# Designing a minibinder against a bacterial SOS regulon protein

Our target is the bacterial protein annotated as "DNA damage-inducible gene in SOS regulon, dependent on cyclic AMP and H-NS."

Target sequence: MAVVTKYVVVREGIEKMTFTSKKEADAYDKMLDIADNLAPFLAESELEIDEVTCEKLSFYLAQHKELLLNLLKGVVPQKPETTEVKKTSKKAEAKNVGTKK

Starting minibinder: SPRARRRARRRAGRRLKRRIKRRIRRAVRGQPPKIRRFGRKAARRIEEIDDEDEELILILAVVALIIIAIKARKNN

A model of the two together, with the target as the first chain:
């Protein structure tokens, strides 16, 4: 017998996605937050993007944030310390939380 | 302590915002007023982001710089 823990991301009463890891659920929830911030930002750009395309682009960019962050490394000078990228993962705790005593 | 770590994240976010604002200012330098105005609006939106949310700050910064580049190309 196994206990399975699930984390459901809900927006406006609608279940968007279910995960077995809190880390993954939190990451998805943050992706939705990023999309919500990007949509009005794109709309104000005056690039003549209609609202449907603007929404789709916002989700696309939020889903692929890693690519955007990699581009930033070439645009904004950063200290080249690839070591100790604090990944703040601490995911060891997330795994332990999933098993719940 | 959790409070000390939170304060450190906020300081890091503030430093990042300063670097981003400088980069945006440089990107719109010499551009028409409309593009310069967009740069100021973008900086203002980024300033409003929670200092602890470095990822969101970076993402909006990248998008802002891309938009500025697109607008500059269209004006040329």
């Amino acid at each position: 017998m196994a206990v399975v823990t699930k984390y459901v991301v809900v927006r406006e009463g609608i279940e968007k996605m279910t995960f077995t890891s809190k880390k993954e659920a939190d990451a998805y929830d943050k992706m939705l937050d990023i999309a919500d911030n990007l949509a009005p930002f794109l709309a104000e750009s005056e690039l003549e993007i209609d609202e449907v395309t603007c929404e789709k682009l916002s989700f696309y960019l939020a889903q692929h944030k890693e690519l955007l962050l990699n581009l930033l490394k070439g645009v904004v000078p950063q200290k080249p310390e690839t070591t100790e990228v604090k990944k703040t993962s601490k995911k060891a705790e997330a795994k332990n939380v999933g098993t719940k005593k | 302590s959790p409070r000390a770590r939170r304060r450190a994240r906020r300081r890091a976010g503030r430093r990042l915002k300063r670097r981003i604002k400088r980069r945006i200012r440089r990107a719109v330098r010499g551009q028409p007023p409309k593009i310069r105005r967009f740069g100021r609006k973008a900086a203002r939106r980024i300033e409003e982001i929670d200092d602890e949310d470095e990822e969101l700050i970076l993402i909006l910064a990248v998008v802002a710089l891309i938009i500025i580049a697109i607008k500059a190309r269209k004006n040329n």

Every structure and outcome here is a computed prediction, not a laboratory measurement.

1. We begin with E55->A and L58->F. Binder E55 forms a salt bridge with target K65, while L58 rests against target L69 and L72. Compared with the starting design, our first template, this candidate shows a large loss of predicted affinity. No reliable complex emerges, so we cannot separate the cost of removing the charge from that of adding the ring.

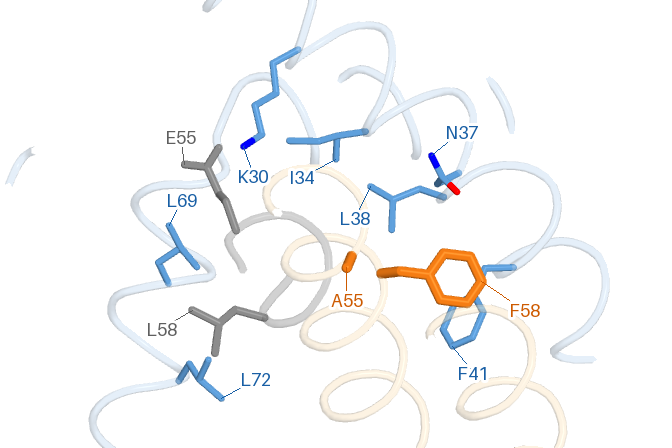
L58->F and E55->A overlaid on the template's pose, with old side chains gray, new ones orange, and target residues, including K30, L69 and L72, blue. Each close-up shows one of several predicted models, with close polar atoms joined by dashes; the discussion ignores those that don't recur across predictions.

2. Next come R45->F and L65->F. Binder R45 lies against target F41 and pairs with target E44; L65 only grazes target V75. The changes appear highly beneficial to predicted binding, and both enter the template. F45 now covers target P40 and F41, F65 finds no consistent partner, and binder K41 gains a salt bridge to target E46. A phenyl ring plausibly suits the nonpolar proline and phenylalanine surface, though neither change is tested alone.

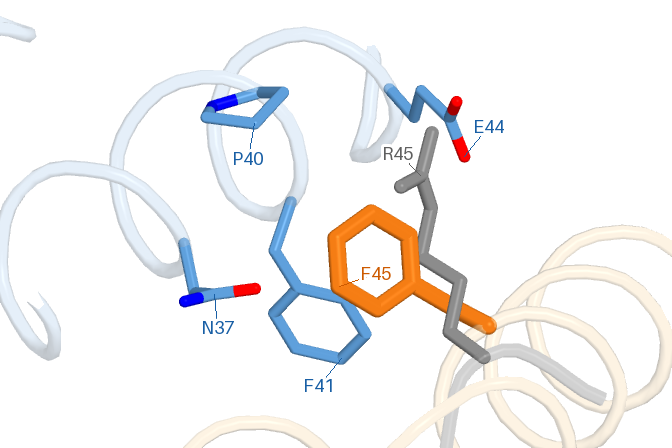
R45->F beside target N37, P40, F41 and E44.

3. Now consider F45->R with K71->L. Binder F45 sits on target P40 and F41, while K71 hydrogen-bonds to the backbone of target S45 and touches target L47. This candidate is a weaker predicted hit than the template, which stays. R45 keeps both neighbours and recovers its salt bridge to target E44, and L71 meets target E46 and L47. That bridge apparently cannot make up for losing the ring, the hydrogen bond, or both.

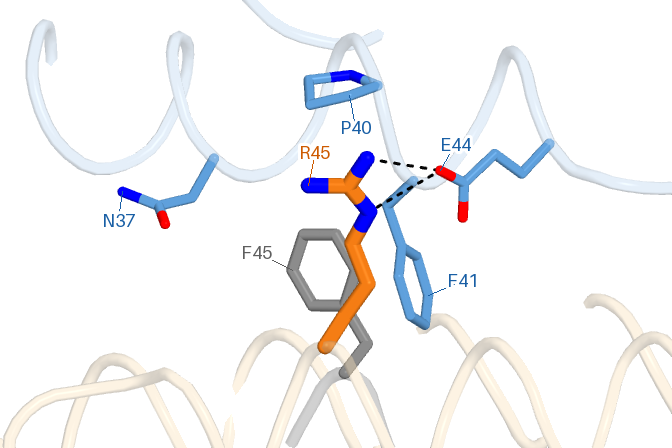
F45->R with target N37, P40, F41 and E44.

4. Here we combine F38->T and I59->V. Binder F38 contacts target S45, and I59 nestles among target I34, L38, K65 and L69. In the modelled complex, the pair is strongly affinity-reducing, and we keep the template. The binder has no dependable placement. Both side chains shrink, so lost packing is possible, but we cannot assign it to either position.

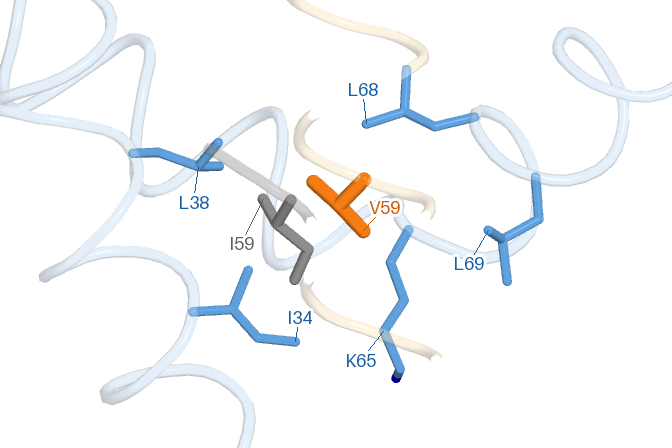
I59->V among target I34, L38, K65, L68 and L69.

5. This candidate carries A42->S and V63->M. Both original residues touch target F41, and V63 also reaches target L38. The computed verdict is greatly reduced binding, so neither change is kept. The prediction settles on no clear arrangement. Perhaps the snug, oily surroundings of target F41 accommodate a hydroxyl or a longer side chain poorly.

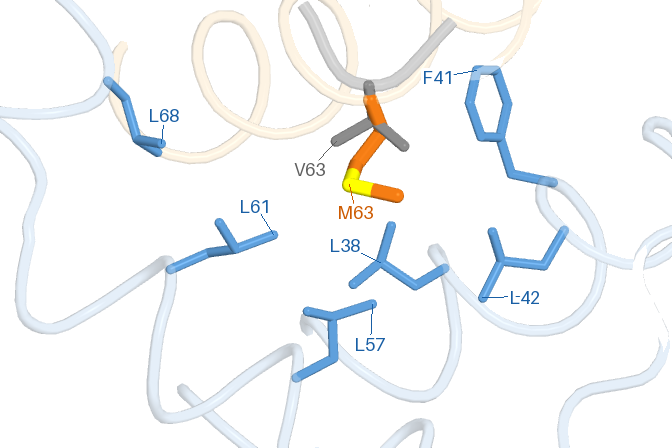
V63->M near target L38, F41, L42 and L61.

6. Two tyrosines arrive with K34->Y and I66->Y. Binder K34 brushes target E46, and I66 has only glancing contact with target L68 and L71. Against the template, the candidate shows a steep loss of predicted affinity and is set aside. Neither tyrosine holds a lasting contact with the target. Since the original contacts are so light, they do not explain a loss this large.

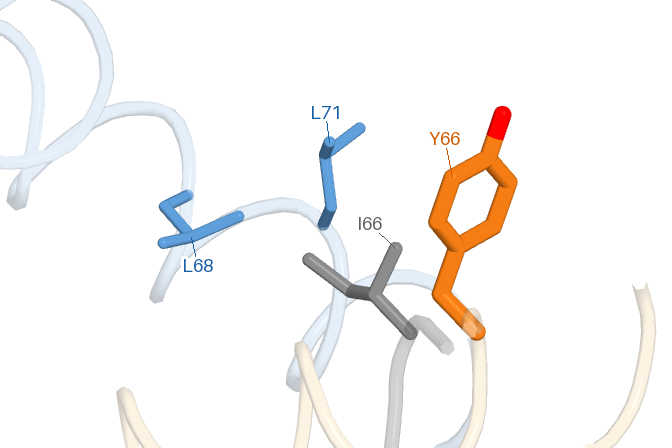
I66->Y alongside target L68 and L71.

7. We turn to L58->W and A64->W, both in the binder's third helix. L58 leans on target L69 and L72, and A64 on target F41. These changes appear severely detrimental to modelled binding, and the template stands. There is no trustworthy structure to inspect. Crowding is a reasonable guess, since tryptophan needs more room than leucine and far more than alanine.

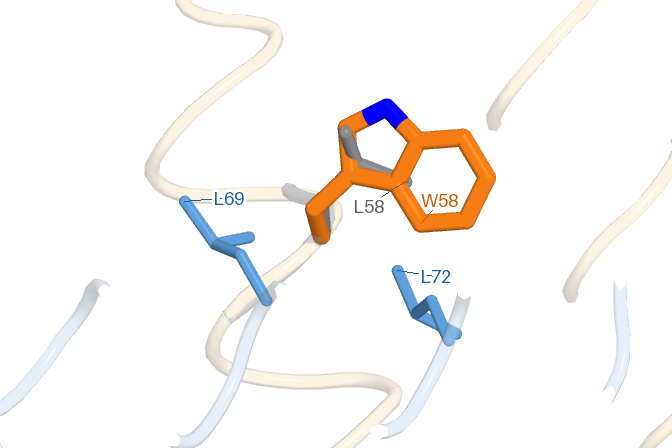
L58->W overlaid on the template's pose beside target L69 and L72.

8. Now we pair L58->E with K71->L. Binder L58 contacts target L69 and L72; K71 contacts target L47 and the backbone of target S45. The result is a stronger predicted hit, and it becomes the template. E58 only skims target L69, while L71 lies along target E46 and L47. Binder K34 and F38 also settle against target E46 and F41, respectively. Since K71->L also appears in the weaker third candidate, the accompanying change seems to matter. Leucine may suit the surface around target L47, but the contacts reveal no clear benefit from the glutamate.

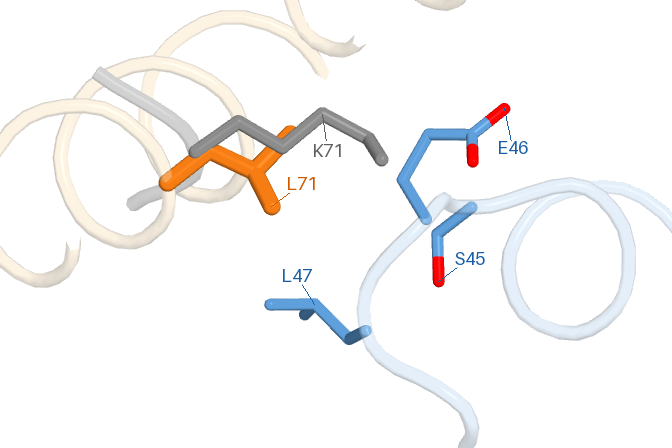
K71->L next to target S45, E46 and L47.

9. Take A42->S together with I67->L. Binder A42 touches target F41, and I67 fits against target S45 and L47. For the modelled complex, this variant is affinity-reducing, and we leave it behind. S42 still meets target F41, but L67 makes only faint contact with target F41, L42, S45 and L47. Moving the side chain's branch point may loosen the fit, although the serine could contribute too.

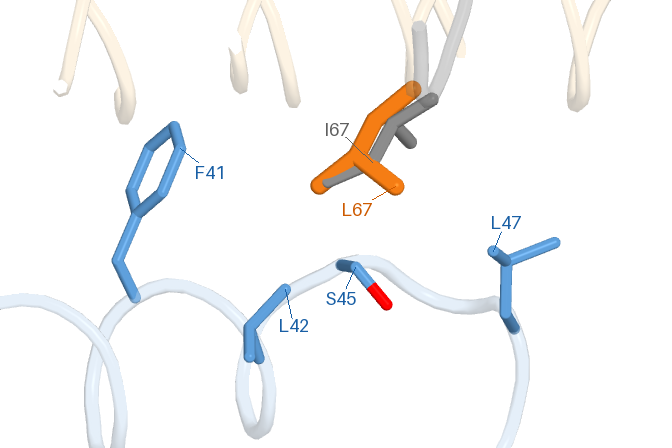
I67->L amid target F41, L42, S45 and L47.

10. The changes here are I59->D and L60->Y. Binder I59 is surrounded by target I34, L38, K65 and L69, and L60 adjoins target F41. The predicted verdict is sharply reduced binding, leaving the template unchanged. No convincing bound arrangement forms. Burying a carboxylate among mostly nonpolar groups is usually costly, and the larger tyrosine may add strain.

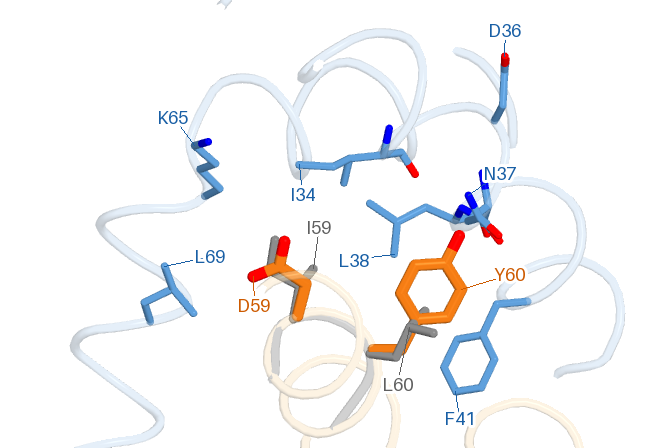
I59->D and L60->Y overlaid on the template's pose, with target residues including I34, L38, F41, K65 and L69.

11. Next we look at E55->A and L56->N. Binder E55 bridges to target K65, while also lying near the like charge of target E66; L56 rests on target I34 and N37. Relative to the template, the candidate shows a large drop in expected affinity and is discarded. A55 just reaches target L69, and N56 hydrogen-bonds to target N37. The new bond seems a poor trade for the salt bridge and nonpolar packing.

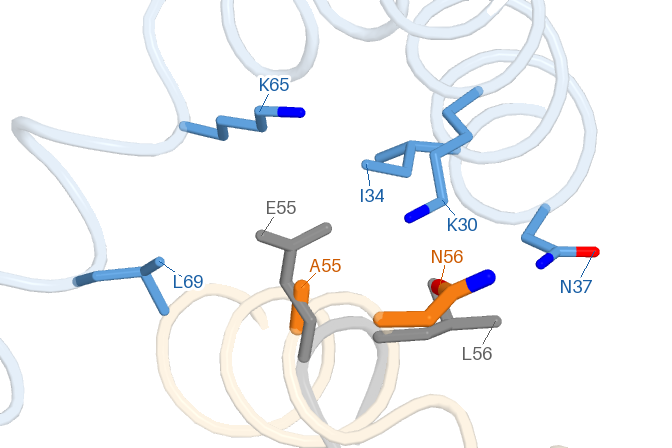
E55->A and L56->N with target K30, I34, N37, K65 and L69.

12. Consider F45->W and V63->W. Binder F45 covers target P40 and F41, while V63 sits against target L38 and F41. The pair appears very harmful to predicted binding, so the template holds. The binder's position is too uncertain to read contacts from. One or both tryptophans may overfill the space around target F41.

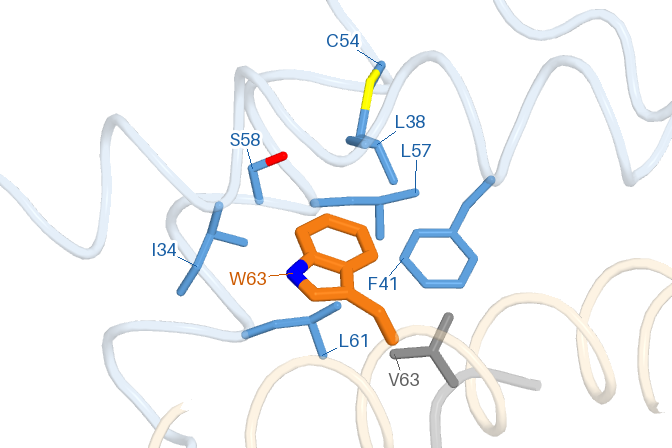
V63->W among target residues including I34, L38, F41 and L61.

13. This candidate joins I20->L to I59->V. Binder I20, in the first helix, has no regular target partner; I59 touches target I34, L38, K65 and L69. We get a stronger predicted hit than the template, and both changes carry forward. L20 lightly brushes target L72, and V59 retains target L38 and L69. Elsewhere, binder R23, F45 and F65 gain contact with target V76, E44 and L72, respectively, suggesting that the helices settle a little differently. Valine is evidently tolerated here, so the fourth candidate's loss may reflect F38->T or its different template.

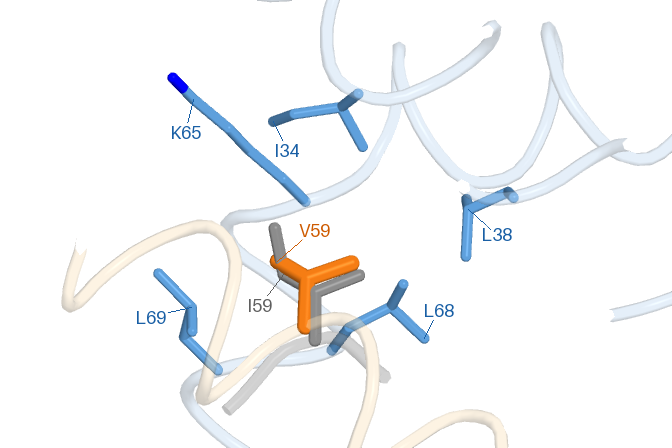
I59->V beside target I34, L38, K65, L68 and L69.

14. We move to A42->L and F45->Y in the binder's second helix. A42 meets target F41, and F45 spans target P40, F41 and E44. In the computed complex, the variant is strongly affinity-reducing and is not adopted. L42 still touches target F41, but Y45 keeps only a marginal contact with target P40, and binder F65 loses target L72. The leucine may wedge the ring away, or the added hydroxyl may fit poorly.

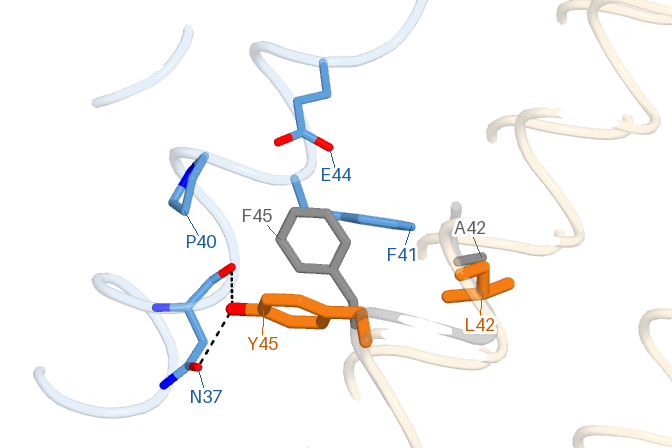
F45->Y and A42->L near target N37, P40, F41 and E44.

15. Here are E58->Q and V59->W. In the current template, E58 lies against target L69 and L72, and V59 against target L38 and L69. The modelled verdict is much weaker binding, and we retain the template. No well-defined complex results. Glutamine is close to glutamate in size, so an oversized tryptophan is the likelier cause, though the lost charge may matter.

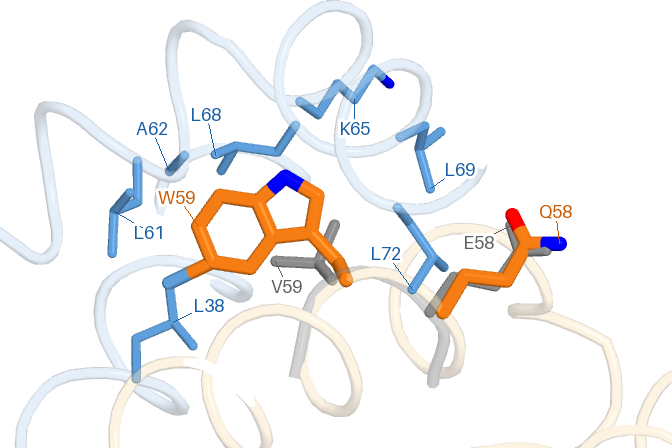
V59->W and E58->Q with target residues including L38, K65, L68, L69 and L72.

16. Now take K41->Y with L60->D. Binder K41 has fleeting contact with target E44 and E46, and L60 rests on target F41. Compared with the template, this candidate shows a large loss of predicted affinity and is dropped. Y41 reaches target F41 and E44, D60 remains against target F41, and binder F45 trades target E44 for N37. A charge pressed against an aromatic ring may cost more than the tyrosine's contacts return.

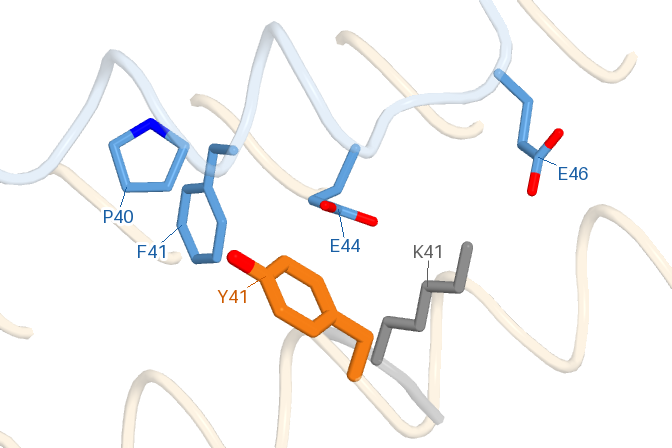
K41->Y alongside target P40, F41, E44 and E46.

The best design overall is candidate 13, carrying I20->L, R45->F, L58->E, I59->V, L65->F and K71->L. Its interface is modelled with confidence, and its predicted binding is far better than that of the starting design.

Final sequence: SPRARRRARRRAGRRLKRRLKRRIRRAVRGQPPKIRRFGRKAARFIEEIDDEDEELIEVLAVVAFIIIAILARKNN

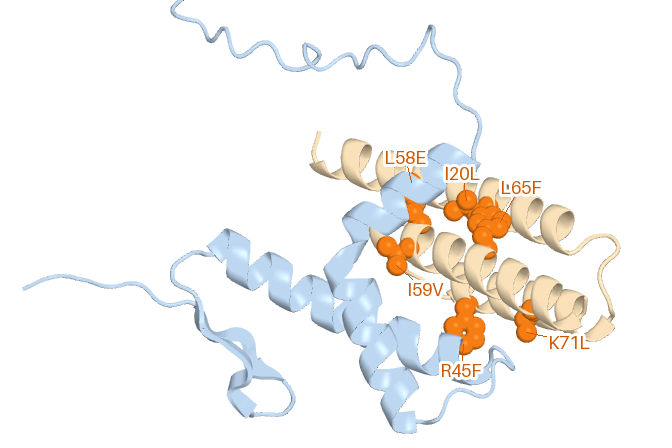
The whole final complex, with the target pale blue, the binder pale orange, and side chains that differ from the start as orange spheres.

So what does this target want? The predictions favor a closely fitted nonpolar surface around target F41, supplied by binder F38, A42, F45, L60, V63 and A64. That means phenylalanines at binder positions 38 and 45, alanines at 42 and 64, and moderate aliphatic side chains at 60 and 63. Binder L56, V59 and V62 extend this surface across target I34, L38, L68, L69 and L72, with isoleucine also workable at 59. Binder I67, I70 and L71 gather around target L47.

The favored designs also keep acidic residues at binder positions 53 and 55, paired with target K30 and K65. Binder position 58 accepts leucine or glutamate, whereas candidates with an aromatic ring there fare badly.

Because the changes come in pairs, these individual preferences remain inferences. With that caution, the predictions favor avoiding tryptophan in the closely packed core, aspartate at binder position 59 or 60, and the exchange of established packing and charge pairing for a lone hydrogen bond.